# Fitting a helical minibinder to the repressor RspR

The surface covered by this binder had two parts: a loop running into a short strand, and a neighbouring helical face bearing phenylalanines and arginines. It belonged to RspR, an HTH-type transcriptional repressor from Actinomycetes, and the 92-residue binder met it with its first two helices. Nothing here was measured; all structures and outcomes are computed predictions.

Target sequence: MADPGTQPTARADVTAHIRTAILNGEFAPHQRLIEADLTDQFGASRAAVRTALLTLSGEGLIERLPNRGARVRAISVEEAVEIVEVRVRLESLVARKAAEAVTDEEAAELEELRERIQSAVAASDLGTYAATHQELDRTVRRISRHATATQLLERLQAQSARHQFRLGFLPGRAATSAPEHIAIIDAIIARDPDAAEAATRAHLEGVLTLLRTLG

Starting binder: MSEELTEEEEERREEAIKKIEKQRKKLLKMVRDLFEISGNEEEKKILRQKINDHYEKAAESGFKPEGQEEVKEKFKEIEKLIKKYKKQAEEQ

Predicted structure:
Amino acid sequence: MADPGTQPTARADVTAHIRTAILNGEFAPHQRLIEADLTDQFGASRAAVRTALLTLSGEGLIERLPNRGARVRAISVEEAVEIVEVRVRLESLVARKAAEAVTDEEAAELEELRERIQSAVAASDLGTYAATHQELDRTVRRISRHATATQLLERLQAQSARHQFRLGFLPGRAATSAPEHIAIIDAIIARDPDAAEAATRAHLEGVLTLLRTLG
Amino acid sequence: MSEELTEEEEERREEAIKKIEKQRKKLLKMVRDLFEISGNEEEKKILRQKINDHYEKAAESGFKPEGQEEVKEKFKEIEKLIKKYKKQAEEQ
Repeated sequence: MADPGTQPTARADVTAHIRTAILNGEFAPHQRLIEADLTDQFGASRAAVRTALLTLSGEGLIERLPNRGARVRAISVEEAVEIVEVRVRLESLVARKAAEAVTDEEAAELEELRERIQSAVAASDLGTYAATHQELDRTVRRISRHATATQLLERLQAQSARHQFRLGFLPGRAATSAPEHIAIIDAIIARDPDAAEAATRAHLEGVLTLLRTLG
Repeated sequence: MSEELTEEEEERREEAIKKIEKQRKKLLKMVRDLFEISGNEEEKKILRQKINDHYEKAAESGFKPEGQEEVKEKFKEIEKLIKKYKKQAEEQ
């Protein structure tokens, strides 16, 4: 056959594809991940899939089973609370650093996000609000130029994504949280690190309070 | 006290789990098909979350018969909802 055939997905690509499937809910919490099924689904070698599962286990997204199987981790409310307690400290640092480092161009990006938050809430467009919130988080981390905190926060937020998604769609949550996000944006644009840190802490303490009611 | 399942009981549970997983995959495909035209990725994620919340609850119960029946019922309700949305979308 002169067909090039299906080339195995590169190891990094397979890991990213499985991670995305976990985060977007294609793979459910507690779902068993079987190597043979994954090789078929992603067109990858067994070695690449094994390596991907090891990587994802190290990221806390799956857990190993006694016979070399794996399962998607289900994060309890108690663990989600612990994760947010750590996030309070790390996100406050990130917000402070962002206020110290923000450029005029980056401030314009934040202003645009601010406008999209306001518009989405006014239109009761919870999907756009949630997507814009996620973009805000990524943007603030990028502006902070704090690679270590960014890597830790990405890992922690991936683990608790389902709980955060649930909170964002509770009745009345957007109306309550939108001003909190805007306060963080405004503090960063104003280049006020103390205000950015305080606004972020206040927002996340509210998240903790709400998350504890889910237990 | 940990319950010991007979081989027959274990086979029935595994078969039920496979049926629930197949139903979940069917629902996820229906969600993808419904929203492929709409382009509303966040609404797709919301429906996926609801499907997975019911799956997770059944799994945490150990997929005992009561949990099996509850998740199957919820999946049927979600399937009817998706079909209703699809019919409405086709009428526009």

Each trial edited the parent sequence, meaning the best design up to that point. Edited positions always belong to the binder.

## Trial 1: E42→Y and Q49→F

In helix 2, E42 lay against target G127, and Q49 against target F165 and R166. With E42→Y and Q49→F, predicted affinity improved, and this design became the parent sequence. Y42 reached target L126, G127 and F165, while F49 spanned target N24, G25, R162 and F165. The rings probably covered this largely nonpolar patch better than the polar side chains had, though their contributions could not be separated.

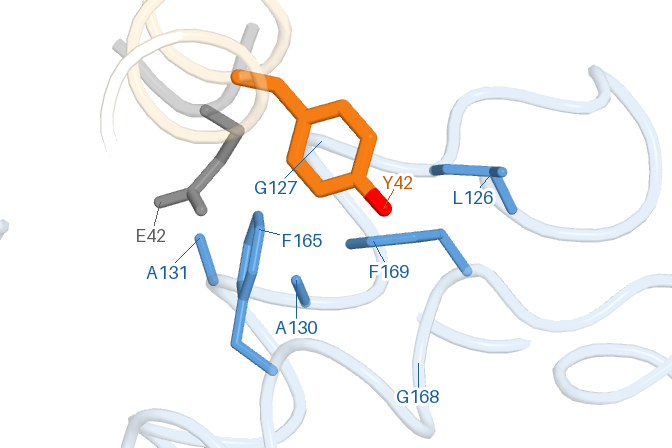
E42→Y beside target L126, G127 and F165, with the old side chain gray, the new one orange and target residues blue. Each close-up shows one of several predicted models, with close polar atoms joined by dashes; the text goes by what most predictions agree on, which may be fewer bonds.

## Trial 2: R24→Y and R48→Y

R24, in helix 1, touched target A28 and hydrogen-bonded to target Q31 and the E26 backbone. R48, in helix 2, touched target N24 and bonded to its backbone. Under R24→Y and R48→Y, computed affinity went down, and the parent sequence stayed. Y24 kept the bond to target Q31 but exchanged the E26 backbone for that of A28. Y48 rested on target G25 and E26 without a hydrogen bond. Losing the original backbone bonds may have outweighed the new packing.

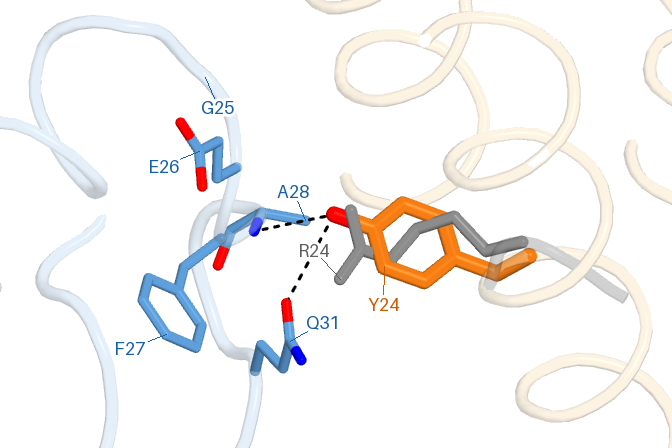
R24→Y near target E26, A28 and Q31.

## Trial 3: Y42→M and K45→F

Y42 covered target L126, G127 and F165, and K45, a turn along helix 2, leaned on target F165. The predicted outcome of Y42→M and K45→F was a steep decline in binding, and neither was kept. M42 touched target L126 and F169, while F45 found no lasting partner. Both positions had let go of target F165, suggesting that hydrophobicity was no substitute for fit.

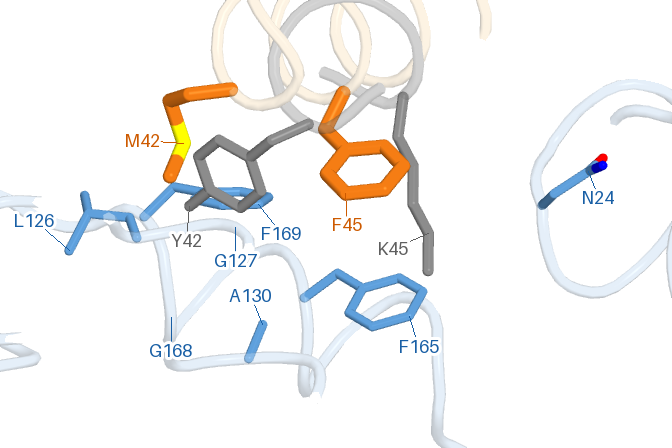
Y42→M and K45→F near target L126, F165 and F169.

## Trial 4: I17→Y and Y55→F

I17, in helix 1, had no stable contact with the target; Y55, in helix 2, sat on target A28 and H30. Modelled engagement of the target intensified with I17→Y and Y55→F, and both entered the parent sequence. Y17 lay against target R32 and hydrogen-bonded to its backbone, while F55 kept the tyrosine's partners. The new attachment to the strand was a plausible source of the gain, although neither edit was tried alone.

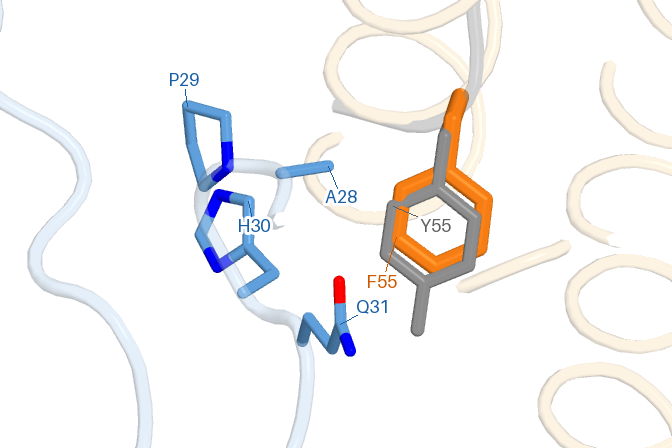
Y55→F beside target A28, P29, H30 and Q31.

## Trial 5: K45→R and R48→N

K45 touched target F165, while R48 lay along target N24, G25 and E26 and bonded to the N24 backbone. Carrying K45→R and R48→N, the binder was predicted to bind worse than the parent sequence, which was retained. R45 still touched target F165, but N48 met only target G25. Binder K44 gained a salt bridge to target E26, apparently too little compensation in this combination.

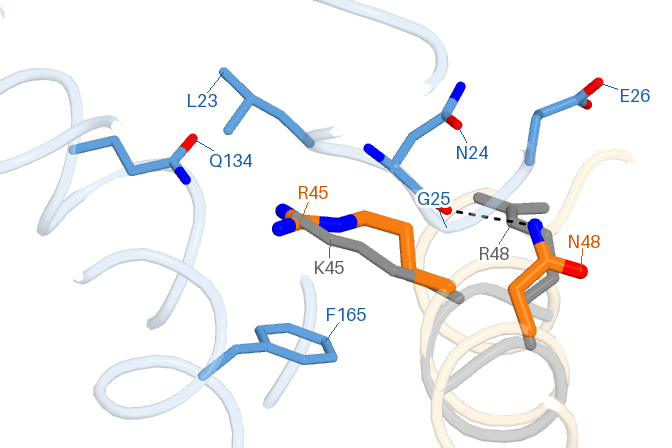
K45→R and R48→N near target N24, G25, E26 and F165.

## Trial 6: R24→F and F55→I

R24 bonded to target Q31 and the E26 backbone, and F55 rested on target A28 and H30. The R24→F and F55→I variant fell far short of the parent sequence in predicted binding and was dropped. F24 touched target A28 and Q31 but could not replace arginine's hydrogen bonds. I55 only grazed target A28 and P29, and binder E56 and E60 lost contacts with target H30. The short, branched isoleucine probably lacked the ring's reach.

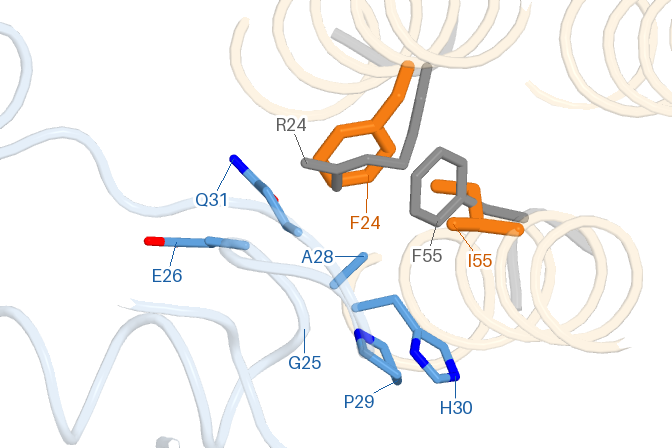
R24→F and F55→I near target E26, A28, H30 and Q31.

## Trial 7: F55→L and E60→Y

F55 and E60, late in helix 2, both touched target H30, with E60 also hydrogen-bonding to it. With F55→L and E60→Y, predicted affinity was severely compromised, so the parent sequence stood. L55 scarcely reached target A28 and P29, Y60 lay on target S76 instead, and binder Y17 shifted from target R32 to H30. Leucine's poor contact echoed isoleucine's, suggesting that position 55 needed a flat ring.

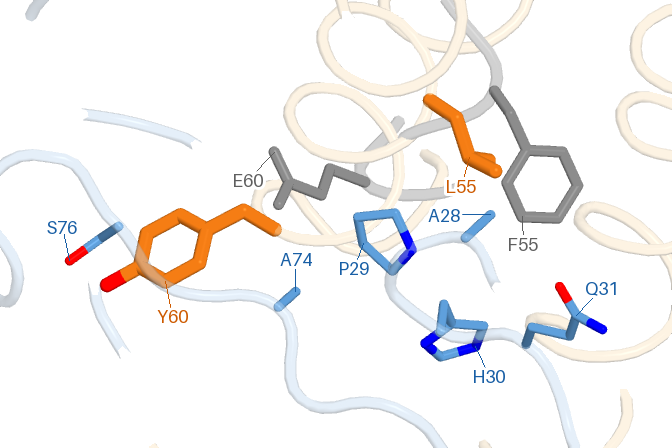
F55→L and E60→Y near target A28, H30 and S76.

## Trial 8: F49→V and E56→D

F49 spanned target N24, G25, R162 and F165. E56, in helix 2, touched target P29 and H30 and formed a salt bridge with target R162. Under F49→V and E56→D, expected affinity went down sharply, and both were discarded. The variant could not be placed reliably on the target, so no contacts explained the result. Both side chains had been shortened and may have fallen short of their partners.

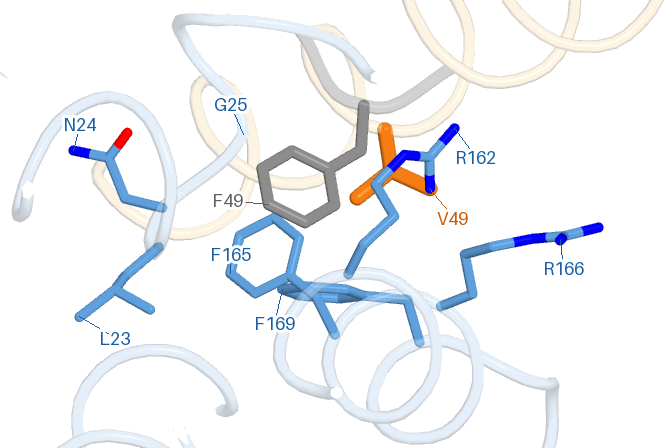
F49→V near target N24, G25, R162 and F165.

## Trial 9: K45→F and E60→W

K45 leaned on target F165, and E60 bonded to target H30. The computed outcome of K45→F and E60→W was a large decline in binding, leaving the parent sequence in place. W60 spread over target H30, A74 and S76 without the hydrogen bond, and F45 merely brushed target F169. Binder Y42 and I46 also lost target F165, so the added bulk may have unseated helix 2.

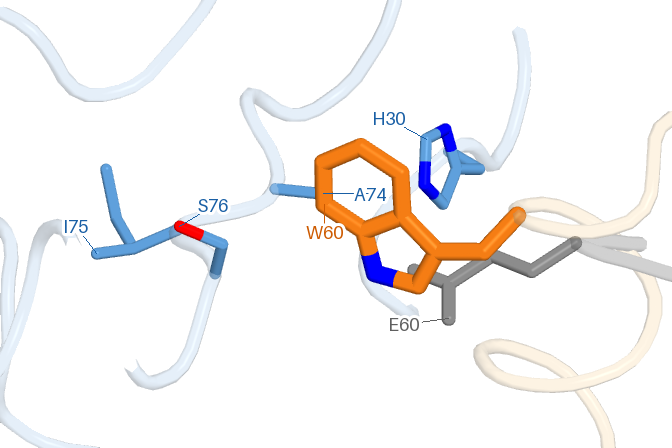
E60→W beside target H30, A74 and S76.

## Trial 10: R24→T and A59→D

R24 reached target E26, A28 and Q31, while A59, in helix 2, touched target H30. Predicted engagement waned with R24→T and A59→D, and neither was carried forward. D59 still touched target H30, but T24 had no persistent contact. Like tyrosine and phenylalanine, threonine lost the bond to the target E26 backbone, which probably required a long hydrogen-bond donor.

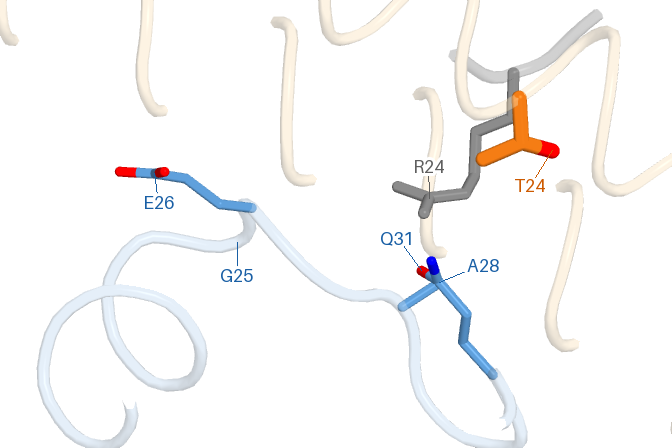
R24→T near target E26, A28 and Q31.

## Trial 11: F49→R and E60→N

F49 joined the target's loop to its helical face, and E60 both touched and bonded to target H30. Carrying F49→R and E60→N, the binder was predicted to bind far worse than the parent sequence, which remained. N60 kept the hydrogen bond but not the packing. R49 touched only target F165, which binder Y42 and I46 no longer reached. A positive charge near target R162 was probably a poor replacement for the ring.

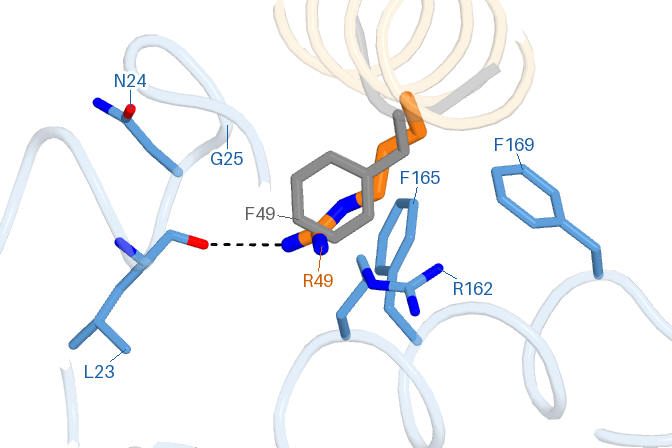
F49→R near target N24, R162 and F165.

## Trial 12: L28→F and D53→P

L28, in helix 1, rested on target E26, and D53, in helix 2, formed salt bridges with target R162 and R166. The L28→F and D53→P variant underperformed the parent sequence in modelled binding and was set aside. F28 gained no new partner, and P53 made no lasting contact. Proline removed the charge pairing and may also have strained the helix, since it lacks a backbone NH.

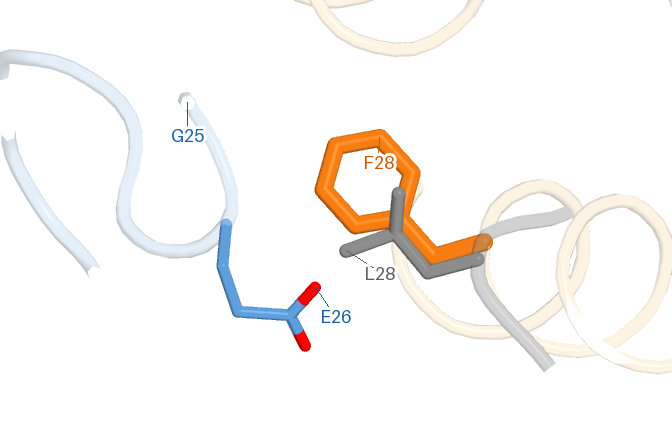
L28→F beside target G25 and E26.

## Trial 13: Y17→T and E56→L

Y17 held target R32, while E56 touched target P29 and H30 and paired with target R162. With Y17→T and E56→L, predicted affinity was heavily compromised, and the parent sequence was kept. T17 lost contact, and L56 retained only target P29. Binder E14 also lost a salt bridge to target R32, and binder R24 and L28 released target E26. Helix 1 appeared to have loosened just as helix 2 lost a charge pair.

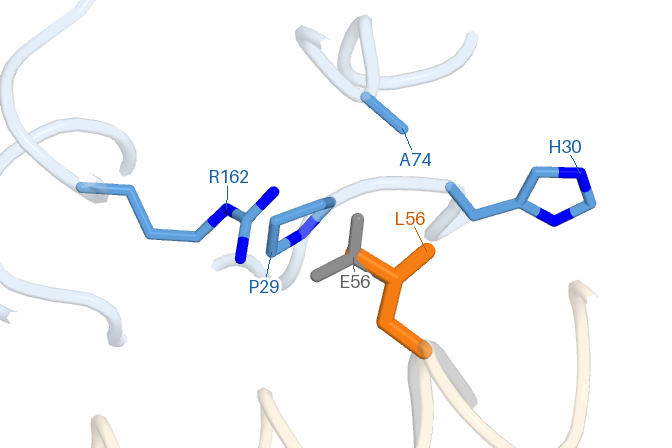
E56→L near target P29, H30 and R162.

## Trial 14: E14→R and L28→A

In helix 1, E14 formed a salt bridge with target R32, and L28 touched target E26. Under E14→R and L28→A, computed affinity went down, and neither was adopted. R14 hardly met target R32, and A28 of the binder no longer reached the target. Like-charge repulsion and lost packing could each have contributed.

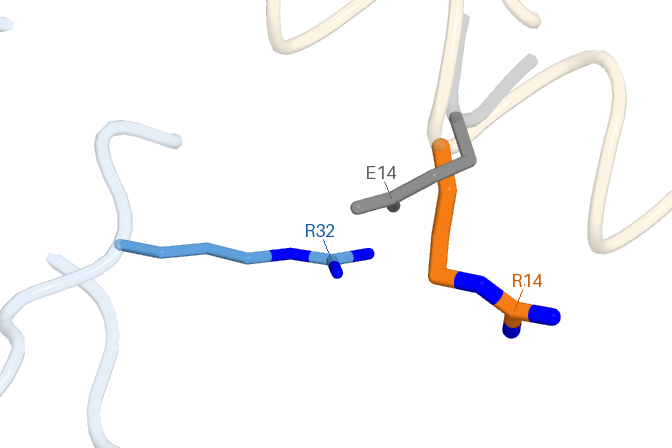
E14→R near target R32.

## Trial 15: R48→N and N52→S

R48 lay along target N24, G25 and E26, bonding to the N24 backbone. N52, a turn along helix 2, touched target A28 and bonded to the target G25 backbone. The predicted outcome of R48→N and N52→S was an improvement in binding, and both were kept.

N48 preserved the bond to target N24, and S52 hydrogen-bonded to target R162, which binder E56 released. Binder K44 paired with target E26, K45 reached target N24, and F49 reached target L23. The smaller side chains may have let helix 2 settle closer. R48→N had also appeared in the unsuccessful trial 5, so the accompanying edit evidently mattered.

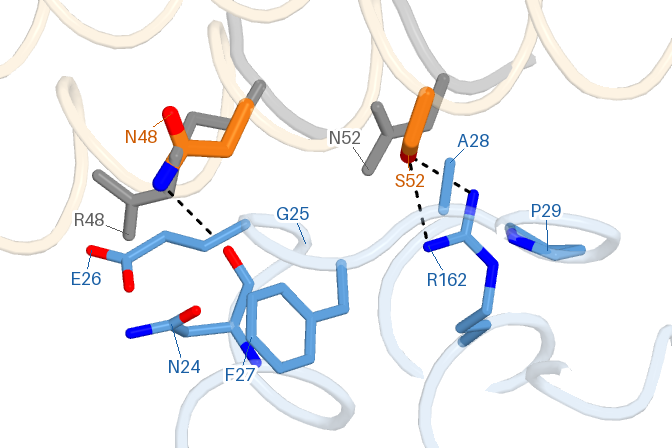
R48→N and N52→S near target N24, G25, A28 and R162.

## The resulting design

The best design came from trial 15 and carried I17→Y, E42→Y, R48→N, Q49→F, N52→S and Y55→F. It was predicted to bind far better than the starting binder, with a confidently modelled interface.

Final binder: MSEELTEEEEERREEAYKKIEKQRKKLLKMVRDLFEISGNEYEKKILNFKISDHFEKAAESGFKPEGQEEVKEKFKEIEKLIKKYKKQAEEQ

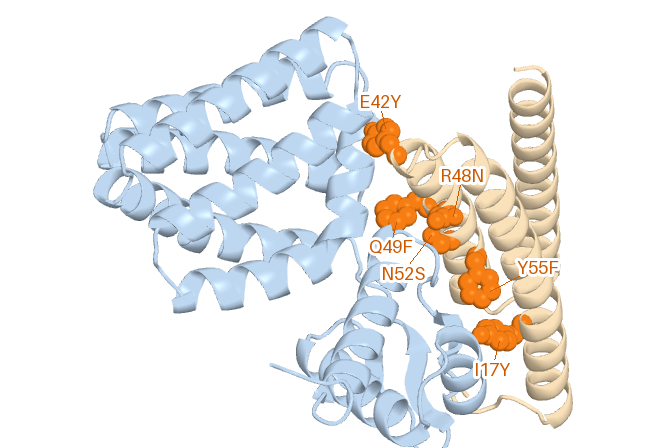
The final complex, with the target pale blue, the binder pale orange and side chains that differ from the start as orange spheres.

## What the target wants from a binder

The predictions favored aromatic rings at binder positions 42 and 49, flanking K45 and I46 around target F165. They also favored a ring at 55 against target A28 and H30, and tyrosine at 17 against target R32.

Polar contacts completed the interface. Binder R24 bonded to target Q31 and the E26 backbone, and the small pair N48 and S52 bonded to target N24 and R162. Acidic binder residues suited the target's arginines and histidine: E14 at R32, D53 and E56 at the R162 and R166 patch, and E60 at H30.

The predictions disfavored designs that replaced those rings with aliphatic or charged side chains, replaced R24, removed the acidic partners, put bulky rings at 45 or 60, or placed proline in helix 2. Because all edits came in pairs, these preferences are inferences from combinations.